Engineer: The target is acyl carrier protein from Hymenobacter: MLATPSLPSGDLTRHVKHLIRRRKGVPLNRLRPTADLQAELGFDTLDLVDIILELEQHYRLTIPDEVPLRTINDFVQFLSRQQSNGSSARAA

The starting design is a 65-residue minibinder: MSPMAMRMVGKYQRIFAMFAAEQAELIERLEREQGELAEAAKRYYEEMRRKFEARIEEVIEEARQ

Here is the predicted structure of the unmutated complex.
């Protein structure tokens, strides 16, 4: 029996956007996945760590300190790769 | 304190250390070139230090529940 399938990138994007809206109050329509969170959306370094830790807890994974996470897409790409590695690594 | 809280505290501490190192390099360069901007960068460093310290204390306090 294979483990739980990976979430589609669209579902991961939605999750990250809703987390950001909840923590920072940025409307979903401003949360373009390519927007720089710090330069364009007013995030500071603490905001990023808060989001990182919540995602680590939710997805039960570790995001290395040196991984550059500037945009929502960066988060989604990392999460997608981690779920793929964790879900299918043993089969491949 | 729980293993989760310990991981959270550690993450905040390590990321702030990376930020502080980068900010220190920026401040040093700006002091040579533009003292006004260096003072603004120092204020930003202190703001972030206070915020990280407060968040760490929150995690510790919640873990004592």
């Amino acid at each position: 029996m294979l483990a739980t399938p990976s979430l589609p990138s669209g579902d991961l994007t939605r999750h990250v956007k809703h987390l950001i809206r909840r923590r920072k109050g940025v409307p979903l329509n401003r949360l373009r996945p390519t927007a720089d969170l710090q330069a364009e959306l007013g995030f500071d370094t603490l905001d990023l760590v808060d989001i990182i830790l919540e995602l680590e807890q939710h997805y039960r994974l570790t995001i290395p300190d040196e991984v550059p996470l500037r945009t929502i897409n960066d988060f989604v790409q990392f999460l997608s790769r981690q779920q793929s590695n964790g879900s299918s690594a043993r089969a491949a | 304190m729980s293993p989760m809280a310990m991981r959270m505290v550690g993450k905040y501490q390590r990321i702030f250390a990376m930020f502080a190192a980068e900010q220190a390099e920026l401040i040093e360069r700006l002091e040579r070139e533009q003292g006004e901007l260096a003072e603004a960068a120092k204020r930003y460093y202190e703001e972030m230090r206070r915020k990280f310290e407060a968040r760490i204390e929150e995690v510790i306090e919640e873990a004592r529940q």

What does the site look like?

Analyst: The structures and binding outcomes here are all computed, not measured. The target offers a helical patch of T45, L46, V49 and L53, bordered by acidic D44, D50, E56 and D65. The binder's first helix contributes M8, K11, Y12, R14 and I15, among others, and its second adds M48, K51, F52 and R55. Each design mutates the baseline, the best binder so far.

Engineer: I'm tempted to drop K11Y/Y12R/I15K. Would I miss a better binder?

Analyst: No, predicted binding declines, and no reliable pose emerges. The mutations remove binder K11's salt bridges to target E56 and D65, and put charges where Y12 and I15 cover target V49. Any of these could contribute.

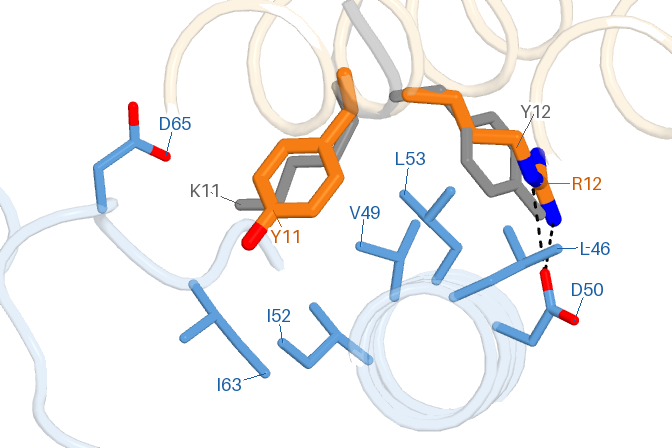
K11Y and Y12R near target D50, L53 and D65, with old side chains gray, new ones orange and target residues blue. Only one of the repeated predictions is pictured each time, with dashes for its possible hydrogen bonds; the text counts only contacts that most of the models share.

Engineer: Would M8L/K11F be preferred over the baseline?

Analyst: No, the baseline is predicted to bind far better. The variant's placement is uncertain. Both original residues touch target L53, but phenylalanine cannot reproduce lysine's salt bridges or its hydrogen bond to the target's I63 backbone.

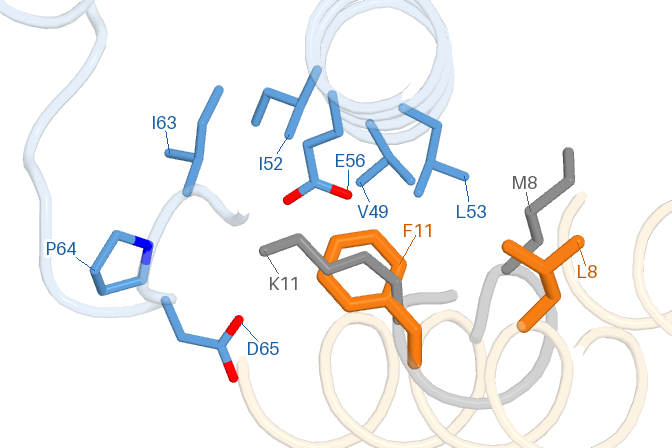
M8L/K11F with target L53, E56, I63 and D65.

Engineer: True or false: K11E binds less tightly than the baseline.

Analyst: True, as modelled. There is no dependable pose, but this mutation isolates binder K11. Reversing its charge between target E56 and D65 probably turns attraction into repulsion.

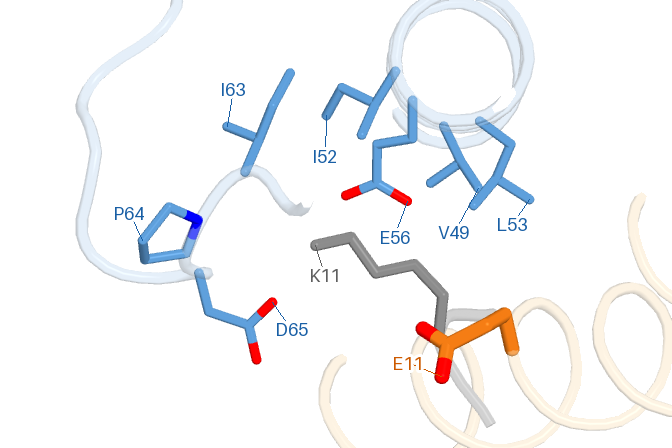
K11E with target E56, I63 and D65.

Engineer: Can M48R/R55W out-bind the baseline?

Analyst: No, it is predicted to fall far short, without settling into a clear pose. Binder M48 originally lies against target D44, T45 and L46, while R55 pairs with target D50. Losing that pair is a plausible cost.

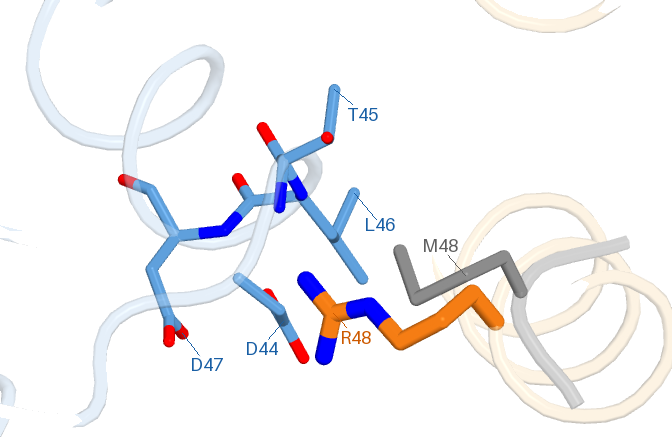
M48R overlaid on the earlier pose, beside target D44, T45 and L46.

Engineer: Does R14Q/M18V/R55S undermine what the baseline does well?

Analyst: Yes, computed binding drops sharply, and the pose is unresolved. The binder gives up arginines that pair with target D65 and D50, and shortens another side chain touching D65. Poorer charge matching may explain it.

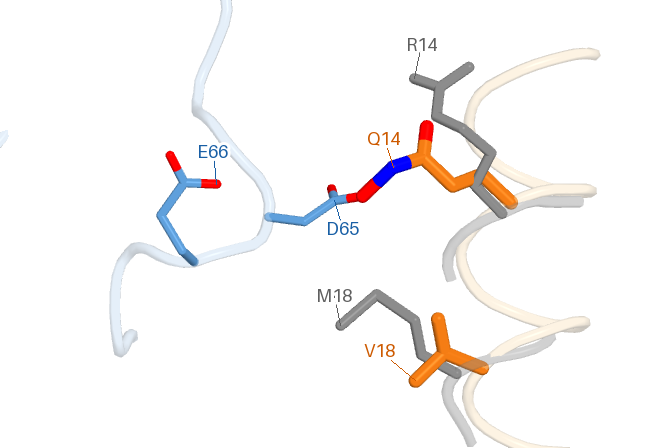
R14Q and M18V with target D65 and E66.

Engineer: Would M8E/F19Q hurt the binder's grip?

Analyst: Yes, it is expected to weaken binding. Nonpolar side chains touching target L53 and T45 become polar, and one brings negative charge toward an acidic site. Without a trustworthy pose, that explanation stays tentative.

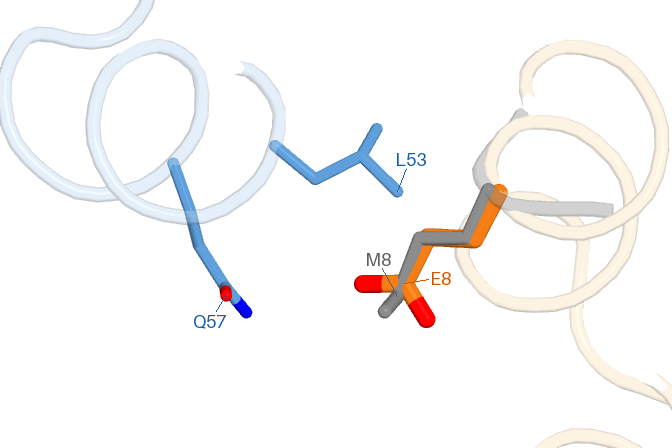
M8E with target L53 and Q57.

Engineer: Would skipping M18Y mean missing a better binder?

Analyst: No, predicted binding is about the same. The tyrosine adds a hydrogen bond to target D65, and binder R7 gains a salt bridge to target E56, but binder R14 loses its packing against D65. The starting design remains the baseline.

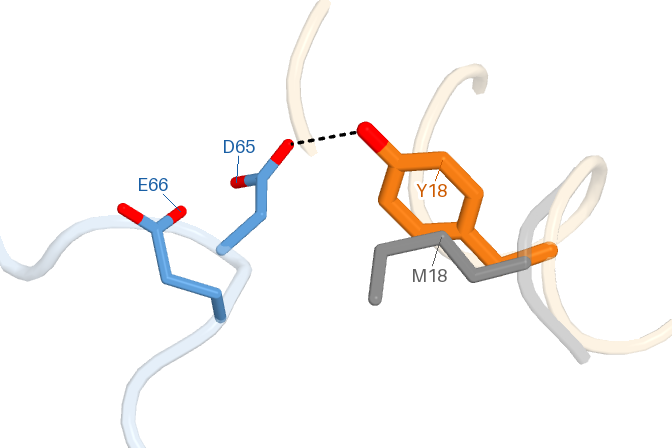
M18Y with target D65 and E66.

Engineer: Would R7Y/E25K be preferred for engaging the target?

Analyst: Yes, it is predicted to bind better and becomes the baseline. Binder R7 has no steady contact, whereas Y7 rests against target L53 and E56 and hydrogen-bonds to E56. Binder position 25 stays off the interface, although this comparison cannot separate the two mutations.

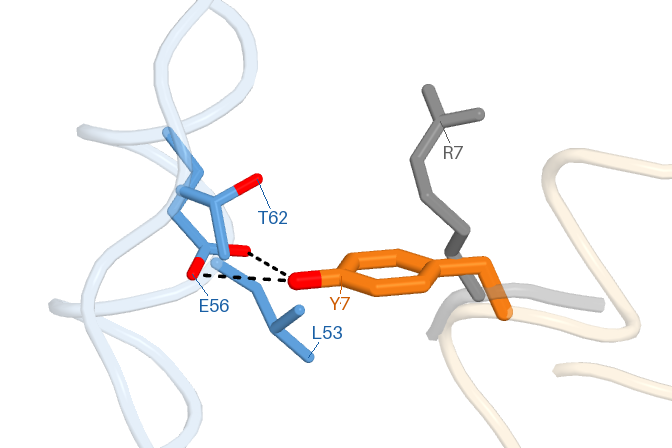
R7Y with target L53, E56 and T62.

Engineer: True or false: M8K/E28A binds less tightly than the baseline.

Analyst: False; computed binding is roughly equal, so the baseline stands. Lysine touches target L53 as methionine does, probably through its hydrocarbon stem. Binder position 28 makes no lasting contact either way.

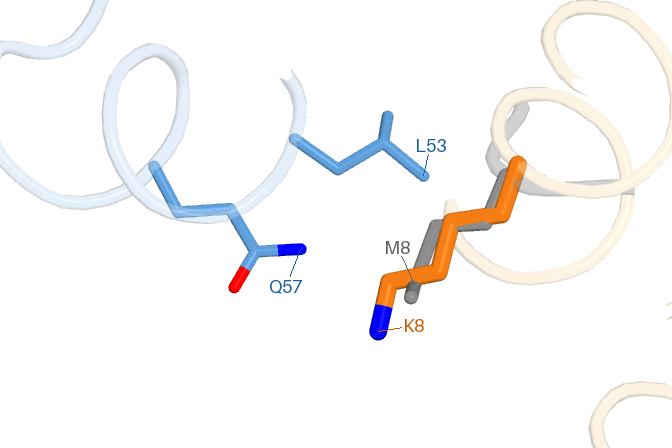
M8K with target L53 and Q57.

Engineer: Can Y7W/Y12M out-bind the baseline?

Analyst: No, it falls short in the prediction. Binder W7 keeps the hydrogen bond to target E56 but leans on T62 instead of L53. Binder M12 retains target L53 while losing L46, V49 and the hydrogen bond to D50. Extra contact from binder K11 to target I52 and E56 apparently cannot compensate.

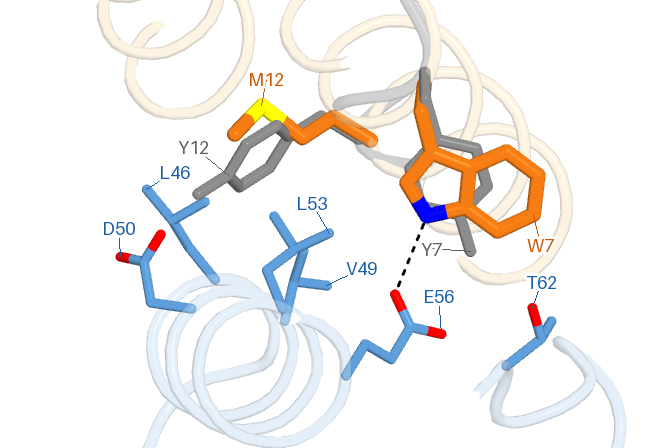
Y7W/Y12M with target L46, V49, D50, L53, E56 and T62.

Engineer: Does E22D/E36D/A38V undermine the baseline?

Analyst: Yes, modelled binding is weaker. None of these positions steadily touches the target before or after, so contacts don't explain it. Aspartate and valine favor helices less than the residues they replace, which might matter.

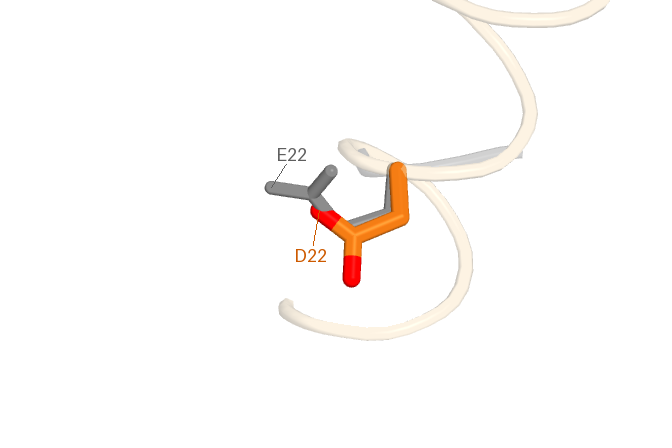
E22D, with no target residue close enough to draw.

Engineer: Would M8R/I15Y/E47K hurt the binder's grip?

Analyst: No, it is predicted to improve it, and all three mutations carry forward. Binder Y15 keeps isoleucine's contacts with target V49 and D65, reaches T45 and I52, and hydrogen-bonds to the D65 backbone. Binder R8 still touches target L53, binder K47 has no steady partner, and binder M48 loses target T45. The ring's reach and the more positive charge could both help.

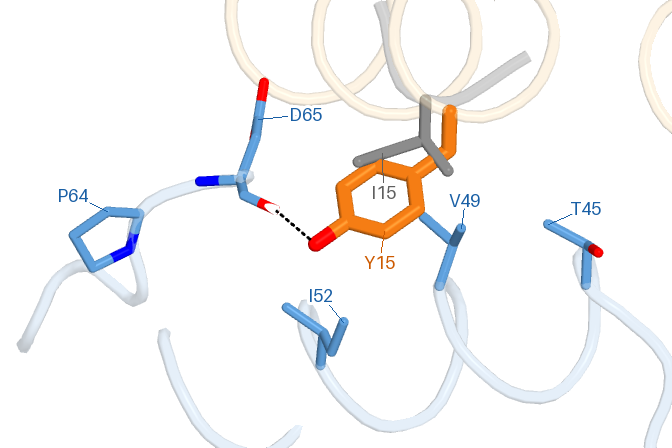
I15Y with target T45, V49, I52 and D65.

Engineer: I'm tempted to drop G35P. Would I miss a better binder?

Analyst: Yes, keep it; predicted binding is far better, making this the baseline. Neither residue has a steady target contact, so the interface offers no explanation. Proline may stiffen the backbone near the start of the binder's second helix.

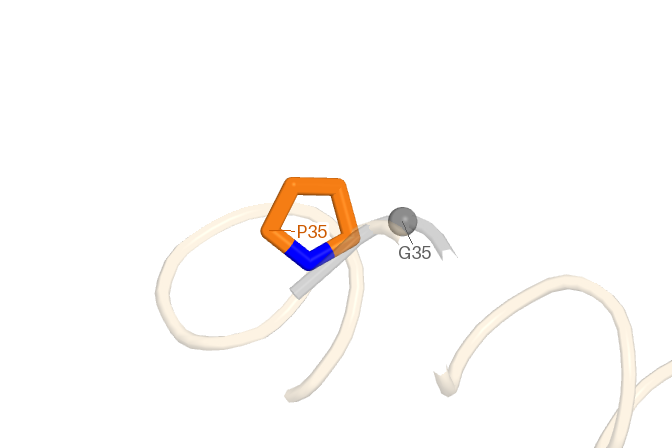
G35P, with no target residue close enough to draw.

Engineer: Would Y12T be preferred over the baseline?

Analyst: No, the baseline is expected to bind better. Threonine only grazes target L46, V49 and L53, and the hydrogen bond to D50 disappears. Binder F52 also loses target V49, though binder K11 gains contact with target I52 and E56. Threonine seems too short for this patch.

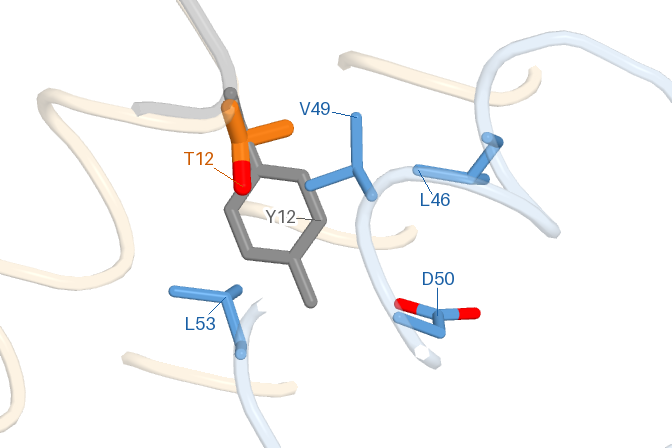
Y12T with target L46, V49, D50 and L53.

Engineer: True or false: K25E binds less tightly than the baseline.

Analyst: False; the predictions are about level, and binder K25 stays. Neither residue engages the target. Since this reverses E25K, it suggests that R7Y supplies the gain from that earlier pair.

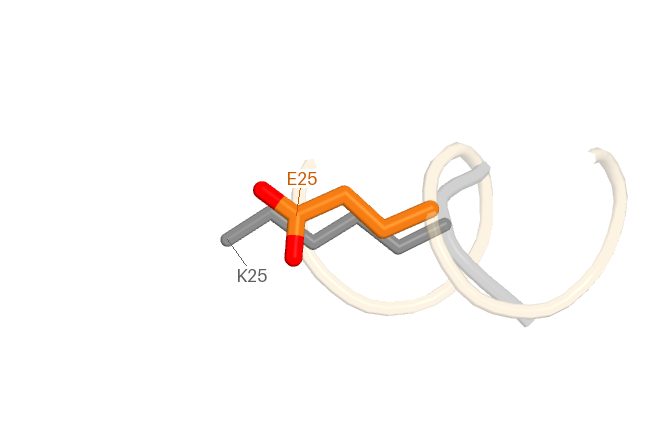
K25E, with no target residue close enough to draw.

Engineer: Can F19S/K51Y/R55I out-bind the baseline?

Analyst: No, predicted binding falls far short, with no credible pose. Binder F19 only brushes target T45, but binder K51 and R55 lie against target L46 and pair with D44 and D50, respectively. Removing both charges probably loosens the second helix's hold.

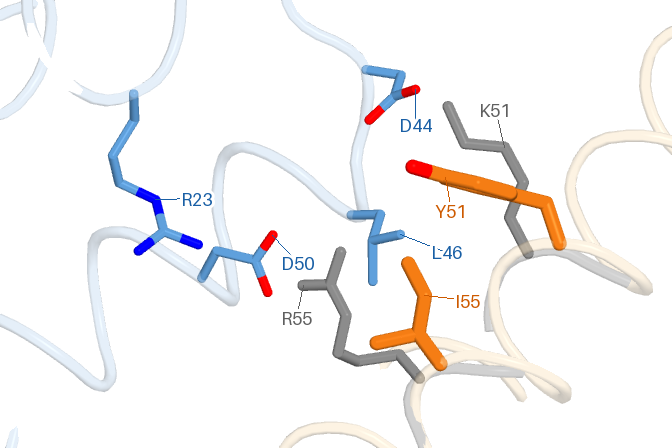
K51Y and R55I overlaid on the earlier pose, beside target R23, D44, L46 and D50.

Engineer: Does R8I/Y12M/R55H undermine what the baseline does well?

Analyst: Yes, computed binding declines. Binder I8 keeps target L53, but binder M12 only skims target V49, D50 and L53. Binder H55 keeps target L46 and avoids arginine's like-charge approach to target R23, yet trades the D50 salt bridge for a hydrogen bond. The losses at 12 and 55 may both count.

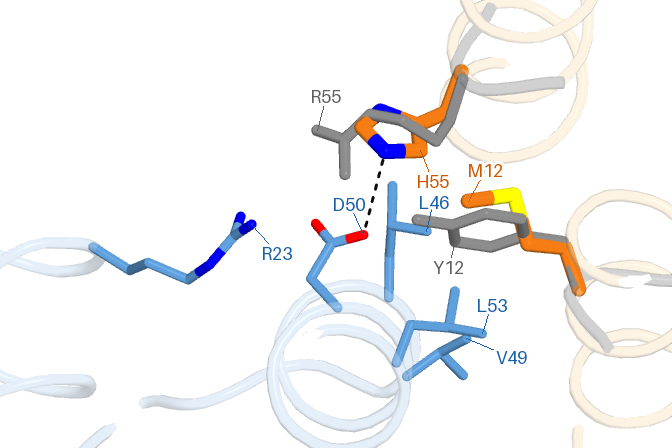
Y12M and R55H with target R23, L46, V49, D50 and L53.

Engineer: Which design comes out best overall?

Analyst: The one carrying R7Y/M8R/I15Y/E25K/G35P/E47K, with a confidently modelled interface and far better predicted binding than the start: MSPMAMYRVGKYQRYFAMFAAEQAKLIERLEREQPELAEAAKRYYEKMRRKFEARIEEVIEEARQ

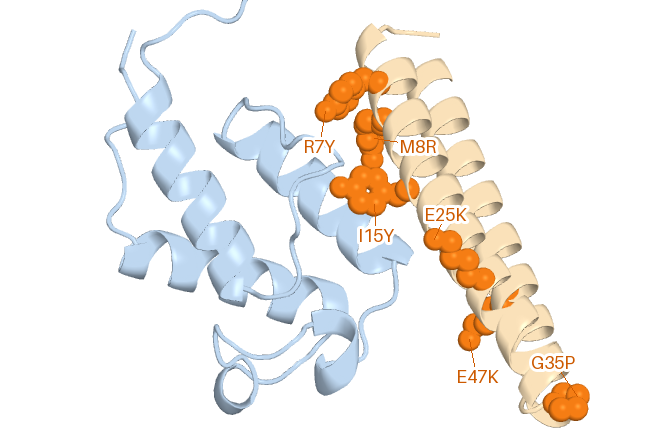
The final complex, with the target pale blue, the binder pale orange and side chains that differ from the start as orange spheres.

Engineer: So what does this target want from a binder?

Analyst: The predictions favor aromatic cover for its hydrophobic patch, with positive charges around the edge. Tyrosines at binder positions 7, 12 and 15 together cover target L46, V49, I52 and L53, hydrogen-bonding respectively to E56, D50 and the D65 backbone. Binder F52 adds nonpolar contact. Binder K11 pairs with target E56 and D65, and binder R14, K51 and R55 pair with target D65, D44 and D50, though only K11 is tested alone. Away from the interface, proline is favored over glycine at binder position 35.

Binder position 8 accepts long basic side chains, and 25 tolerates either charge. The predictions disfavor an acid at 11, smaller side chains at 12, and combinations that strip away the binder's salt bridges.